Researcher: The target is a bacterial ATPase, or possibly one domain of it. The site spans helices, strands and loops, and the binder is a 73-residue minibinder.

Target sequence: MKINRLQFSIDIKAGKTEIWQALWNERSYRDWAGVFLDGSYAITDDWKEGSKVLFLSPDQNGIYSIIKKHIPNKIMMFEHQGNVVKGKEQPIDDETKKWSGTTELYTLTEGTGYNILTVDIDVLDEHLHFMKNTFPKALERIKNNCR

Starting binder: RELSEWLLSLGLVAIKHEAKEEDGGEVEPSLKFSDDGSELELNVTFKNLSPEQIAKYVAMVIQAVRKALGLDN

Folding the sequences together gives this model.
């Protein structure tokens, strides 16, 4: 099994706070995450470091993750842990250990007259084509939701 | 029609979980897409399941593929 680190970026002519809201506000999240899977949503108590986040389909299947780092308007880092099936977190079994601990990092930095949203994500070989074709569309959706 | 790779993957994980929890059996899927999305390789191994249980899980796998293809069935 092979894990690949991919990076995607997009320049957004909007304020940092507006971009952060477009990323993590419930309605905005559903919109851009829906590019990956229609009806995607997230459940977390508070989006703070150490908190658990469930990333779910409408069938309540998905993954659970820990927020490893969160600096508002700057950094959001998830560490993926295991599967969620019908709303229930599953044990980290031998198959899950192959990808548990992978990370997804969102970074916002300043450019000249715009902000740069950068995503660094660990992707399994079998998902490379999908992520390469889909993440740029999701980033464009986030940009379009800013203002 | 586009295939939702993510939706299929989640559906297969759910089927694997159900086989283990409900019937004490194993449904072991393996999924691979070609680079251009024109080919799908799906292998599923069934262990410790009766013929009737295997038929049930085959139907569930077929439904997961149909759902991922956007077929409302």
């Amino acid at each position: 099994m092979k894990i690949n680190r991919l990076q995607f970026s997009i320049d957004i002519k909007a304020g940092k706070t507006e971009i952060w809201q477009a990323l993590w506000n419930e309605r905005s999240y559903r919109d851009w995450a829906g590019v990956f899977l229609d009806g995607s949503y997230a459940i977390t108590d508070d989006w703070k470091e150490g908190s658990k986040v469930l990333f779910l389909s409408p069938d309540q299947n998905g993954i659970y993750s820990i927020i490893k780092k969160h600096i508002p308007n700057k950094i959001m880092m998830f560490e993926h842990q295991g599967n969620v099936v019908k709303g229930k977190e599953q044990p980290i079994d031998d198959e899950t250990k192959k990808w548990s601990g992978t990370t997804e990092l969102y970074t916002l930095t300043e450019g000249t007259g715009y902000n740069i949203l950068t995503v660094d994500i660990d992707v399994l070989d079998e998902h490379l084509h999908f992520m390469k074709n889909t993440f740029p569309k999701a980033l464009e959706r986030i940009k379009n939701n800013c203002r | 029609r586009e295939l939702s790779e993510w939706l299929l993957s989640l559906g297969l994980v759910a089927i694997k979980h159900e086989a283990k929890e409900e019937d004490g059996g194993e449904v072991e899927p393996s999924l691979k897409f070609s680079d251009d999305g024109s080919e799908l390789e799906l292998n599923v191994t069934f262990k410790n399941l009766s013929p009737e249980q295997i038929a049930k899980y085959v139907a569930m796998v077929i439904q997961a593929v149909r759902k991922a293809l956007g077929l409302d069935n």

How do they meet?

Modeller: The structures and binding outcomes here are all computed predictions, not measurements. The binder's first helix supplies most of the interface. Its Trp6 and Leu7 lie against target Leu37, with Trp6 also reaching Phe130, while its Leu10, Val13 and His17 follow target Asn61, Asn83 and Val85. From the second helix, binder Lys67 forms a salt bridge with target Asp59.

Researcher: What does Ser4Asn do, in the binder loop before the first helix?

Modeller: It ranks far higher and becomes the baseline, the design that the next step builds on and is compared with. Serine only grazes target Phe36 and Leu37. Asparagine hydrogen-bonds to the Phe36 backbone and rests against target Phe130, so its longer amide side chain probably anchors this end of the helix.

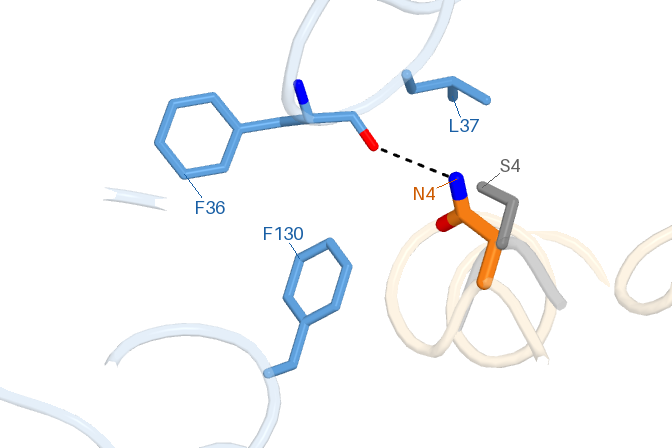
Ser4Asn beside target Phe36, Leu37 and Phe130, with the old side chain gray, the new one orange and target residues blue. Only one of the repeated predictions is pictured each time, with dashes for its possible hydrogen bonds; the text goes by what most predictions agree on, which may be fewer bonds.

Researcher: And His17Leu in the first helix, with Gly37Thr in a loop?

Modeller: Predicted affinity decreases, so neither is kept. Leucine still contacts target Val85 but cannot make histidine's hydrogen bond to target Gln90. Threonine loses glycine's faint contact with target His129. Either replacement could be responsible.

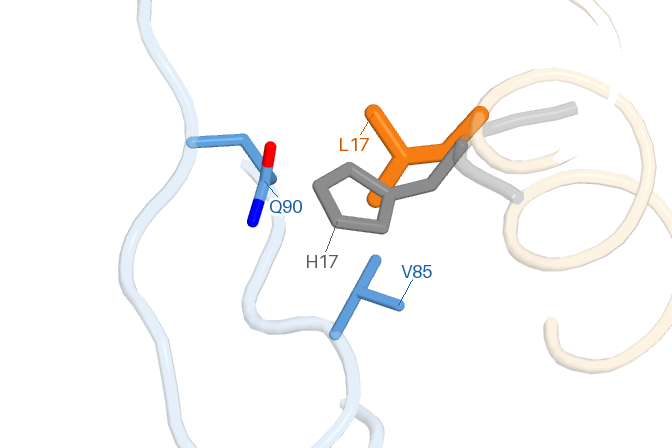
His17Leu beside target Val85 and Gln90.

Researcher: What about Leu10Met and Ala14Leu, both in the first helix?

Modeller: The modelled interaction gets much weaker, and both are dropped. Leu10 lies against target Asn61 and Gly62, whereas methionine keeps only Asn61. Leu14 adds bulk yet merely brushes target Val85 and Lys86. Together they may fit this surface less closely.

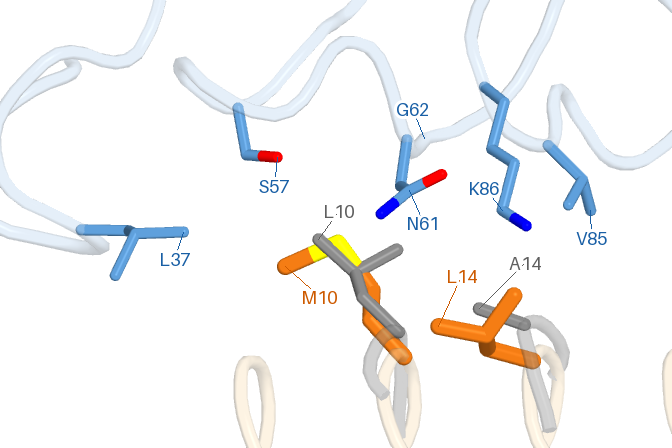
Leu10Met and Ala14Leu near target Asn61, Gly62, Val85 and Lys86.

Researcher: How does Leu31Lys in the first strand fare with Ser34Leu in the following loop?

Modeller: That variant ranks far lower and is set aside. The original residues lightly touch target Glu126 and His129, respectively. The variant cannot be placed reliably on the target, so its contacts offer no explanation.

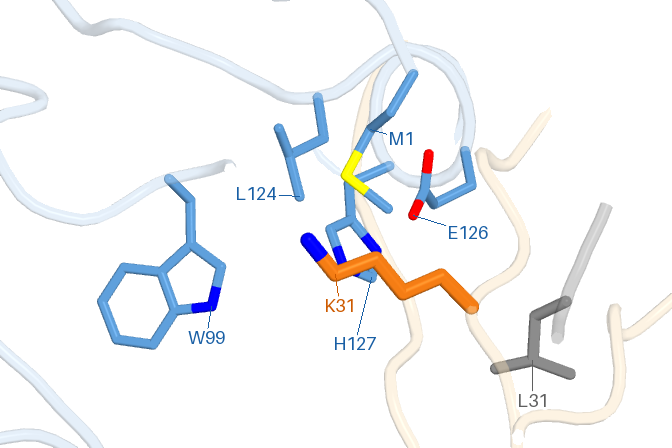
Leu31Lys laid onto the baseline's pose, near target Leu124, Glu126 and His127.

Researcher: Suppose Leu10Thr is the only replacement.

Modeller: It is expected to hurt, so leucine stays. The shorter, more polar threonine hardly reaches target Asn61 and Gly62. Leucine's size and shape seem better suited to covering that loop.

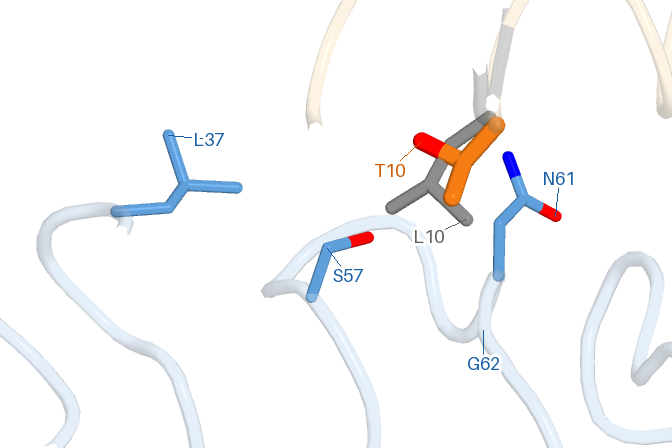
Leu10Thr among target Leu37, Ser57, Asn61 and Gly62.

Researcher: What happens with Leu31Phe on the strand?

Modeller: Predicted affinity is essentially unchanged, and the baseline stands. The ring settles against target Glu126, which leucine only skims, and binder Trp6 and Ser9 gain contacts with target His127. These added contacts bring no evident benefit.

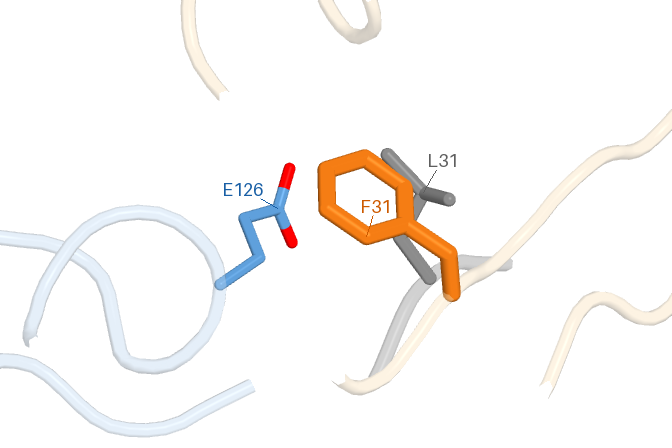
Leu31Phe beside target Glu126.

Researcher: And Leu31Glu at the same position?

Modeller: It ranks about level and is not adopted. Glutamate brings a negative charge near target Glu126, which would ordinarily be unfavorable. Perhaps the side chains have room to avoid each other.

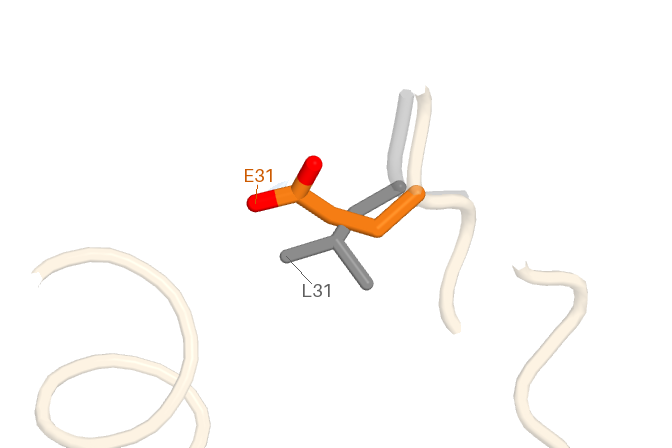
Leu31Glu, with no target residue close enough to be drawn.

Researcher: What follows from Asp35Ser, in the loop after that strand?

Modeller: Predicted affinity decreases sharply, so aspartate remains. In the baseline it has only marginal contact with target His129. The variant adopts a different pose, with Ser35 against target Met1 and a hydrogen bond between their backbones. Aspartate may help shape the loop, though its own contact does not explain so large an effect.

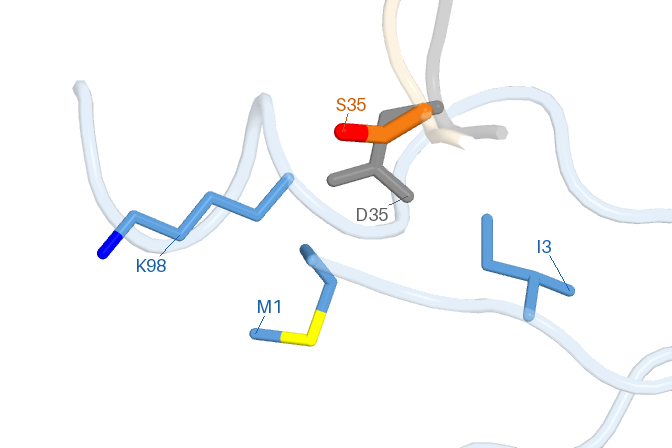
Asp35Ser near target Met1, Ile3 and Lys98, with the old binder laid onto the new pose.

Researcher: How about Ser9Lys in the first helix?

Modeller: The modelled interaction gets weaker, and serine is retained. Serine scarcely meets target His127, while lysine lies against it and forms a salt bridge with target Glu126. Those gains leave the decline unexplained, although confining a long, charged side chain can cost more than a salt bridge returns.

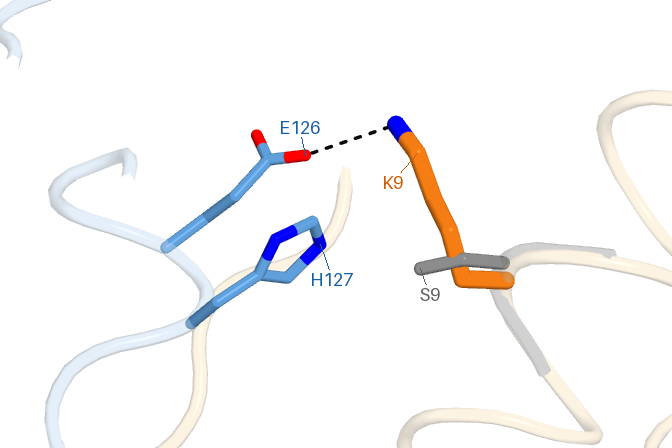
Ser9Lys beside target Glu126 and His127.

Researcher: Take Glu18Asp in the first helix together with Phe33Lys on the strand.

Modeller: This step ranks higher, and both replacements enter the baseline. Aspartate forms a salt bridge with target Lys86, which glutamate only grazes in the previous baseline. Position 33 moves from target Glu126 to His129. Elsewhere, binder Trp6 and Ser9 gain contacts with target His127, while binder His17 loses its hydrogen bond to Gln90. The shorter acid may position its charge better, but the credit cannot be divided.

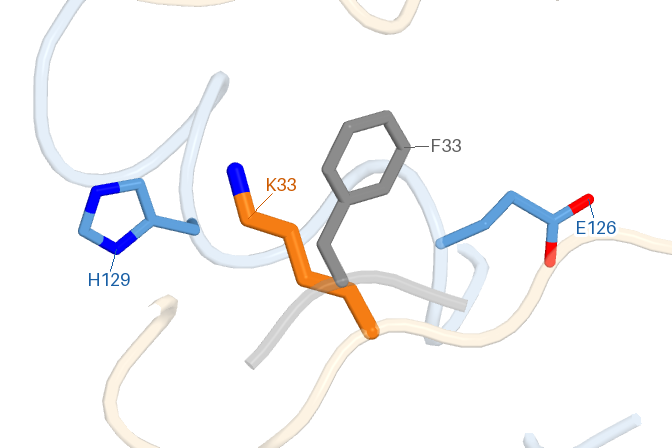
Phe33Lys beside target Glu126 and His129.

Researcher: What do Asn4Ser and Asp18Ala do to that design?

Modeller: They are expected to hurt greatly, and neither carries forward. Serine gives up the hydrogen bond to target Phe36 and the contact with Phe130, and alanine cannot pair with target Lys86. Binder Glu5 also lets go of Phe130, though His17 regains target Gln90. Loosening both ends of the helix plausibly accounts for the loss.

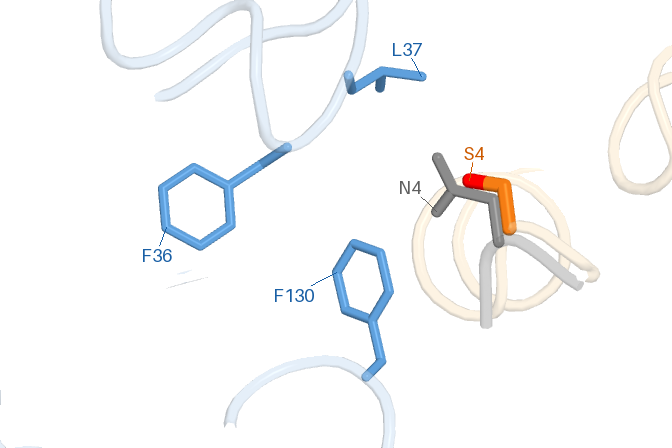
Asn4Ser beside target Phe36, Leu37 and Phe130.

Researcher: And Val13Gln in the first helix with Lys67Asn in the second?

Modeller: The pair ranks much lower and is discarded. Glutamine contacts target Asn83 as valine does, but neutral Asn67 loses the salt bridge to target Asp59. The bridge from binder Lys16 to target Asp93 also disappears. Lost charge pairing is a likely contributor, though Gln13 may share the blame.

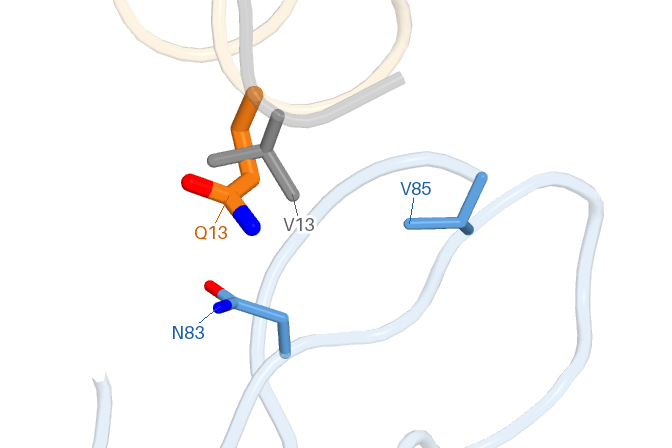
Val13Gln beside target Asn83 and Val85.

Researcher: What does Glu5Ser do, near the start of the first helix?

Modeller: Predicted affinity increases, making this the baseline. Glutamate lies against target Phe130 and hydrogen-bonds to its backbone. Serine instead sits against target His127, hydrogen-bonding to it and to the Glu126 backbone, while binder Trp6 trades His127 for target Ile63. A smaller, uncharged residue may let the helix seat more comfortably.

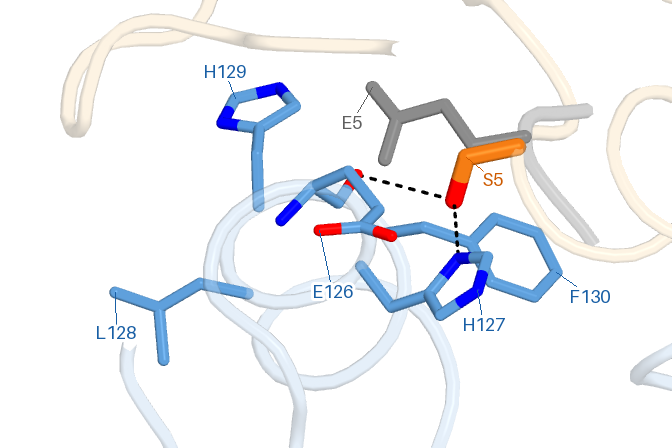
Glu5Ser near target Glu126, His127 and Phe130.

Researcher: How does Lys67Arg compare?

Modeller: The modelled interaction holds steady, and lysine stays. Both side chains form the salt bridge with target Asp59, suggesting that positive charge matters more here than the group carrying it.

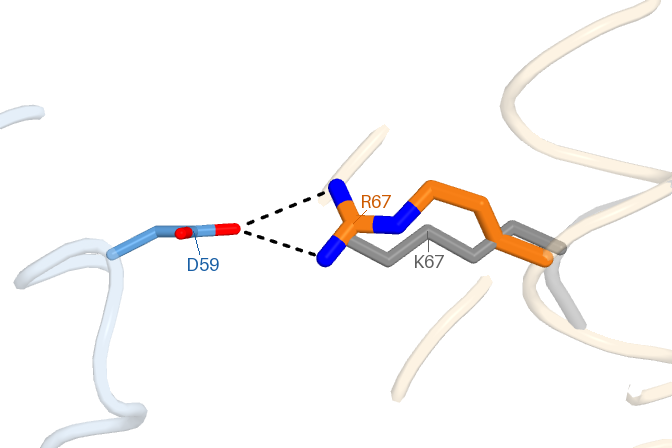
Lys67Arg beside target Asp59.

Researcher: What about Leu31Phe combined with Lys33Val on the strand?

Modeller: The modelled interaction gets stronger, so both join the baseline. Phenylalanine contacts target Glu126, as leucine does by now, while valine largely withdraws from lysine's contacts with target Glu126 and His129. The backbones of binder Asp35 and Gly37 gain hydrogen bonds to His129, and binder Ser5 loses its bond to Glu126. Valine suits strands and may help position the loop. Leu31Phe alone is neutral on an earlier baseline, but that does not isolate valine's role here.

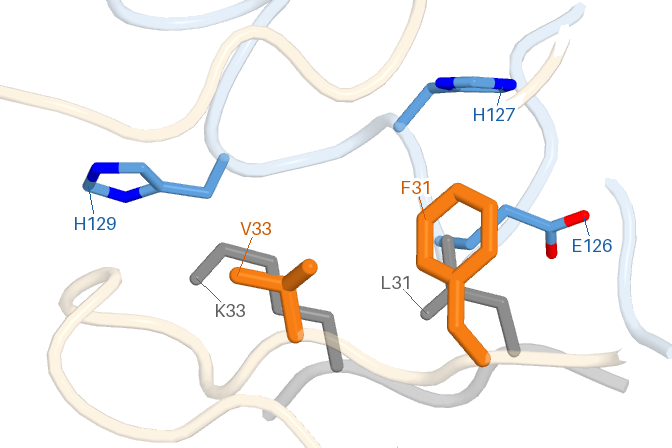
Leu31Phe and Lys33Val near target Glu126, His127 and His129.

Researcher: And Glu2Ser, in the binder's opening loop?

Modeller: It ranks about the same and is left out. Glutamate only brushes target His129 and Asn133, and serine makes no lasting contact, so this position appears peripheral. Binder Ser5 regains its hydrogen bond to the target Glu126 backbone without apparent benefit.

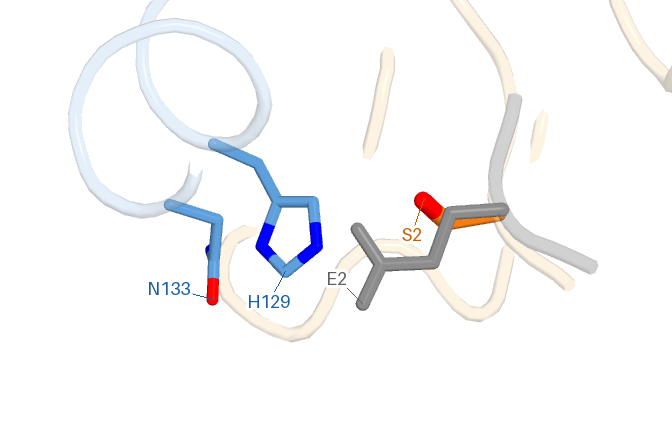
Glu2Ser near target His129 and Asn133.

Researcher: What comes of Ser5Ala?

Modeller: Predicted affinity stays about where it is, and serine is kept. Alanine still rests against target His127 but lacks the hydrogen bond, while binder Trp6 gains a contact and Ser9 a hydrogen bond with that histidine. Small size may matter more than the hydroxyl, or the neighbors may compensate.

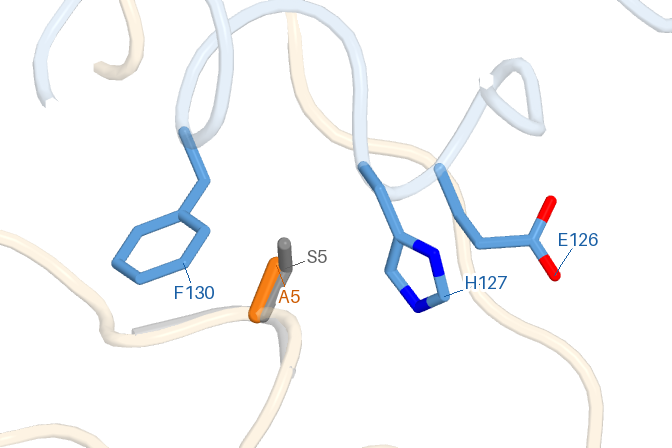
Ser5Ala near target Glu126, His127 and Phe130.

Researcher: Which design ranks highest overall?

Modeller: The one carrying Ser4Asn, Glu5Ser, Glu18Asp, Leu31Phe and Phe33Val relative to the start. It ranks far higher than the starting binder, and its interface is predicted with confidence.

Its sequence: RELNSWLLSLGLVAIKHDAKEEDGGEVEPSFKVSDDGSELELNVTFKNLSPEQIAKYVAMVIQAVRKALGLDN

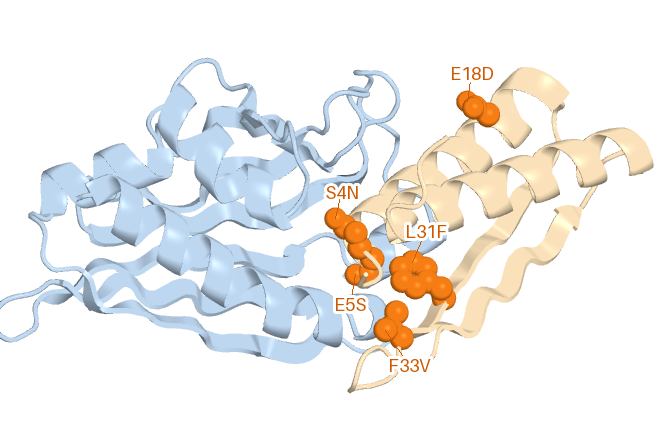
The whole final complex, with the target pale blue, the binder pale orange and side chains that differ from the start as orange spheres.

Researcher: What does this target want from a binder?

Modeller: The predictions favor a helix with a hydrophobic face and polar anchors at either end. On the binder, Trp6 and Leu7 cover target Leu37, Leu10 fits against target Asn61 and Gly62, and Val13 and His17 meet target Asn83 and Val85. Position 4 favors asparagine, which reaches the target Phe36 backbone, and position 5 a small, uncharged residue beside target His127.

They also favor complementary charges: binder Asp18 opposite target Lys86, Lys16 opposite target Asp93, and lysine or arginine at 67 opposite target Asp59. On the binder's strand, Phe31 and Val33 are favored together, with Asp35 retained and the loop backbone bonding to target His129.

They disfavor threonine at binder position 10, lysine at 9 and serine at 35. Judging only from paired replacements, they also argue against removing the salt bridges, and for caution with leucine at 14, 17 or 34. An extra contact alone is no assurance of higher predicted affinity.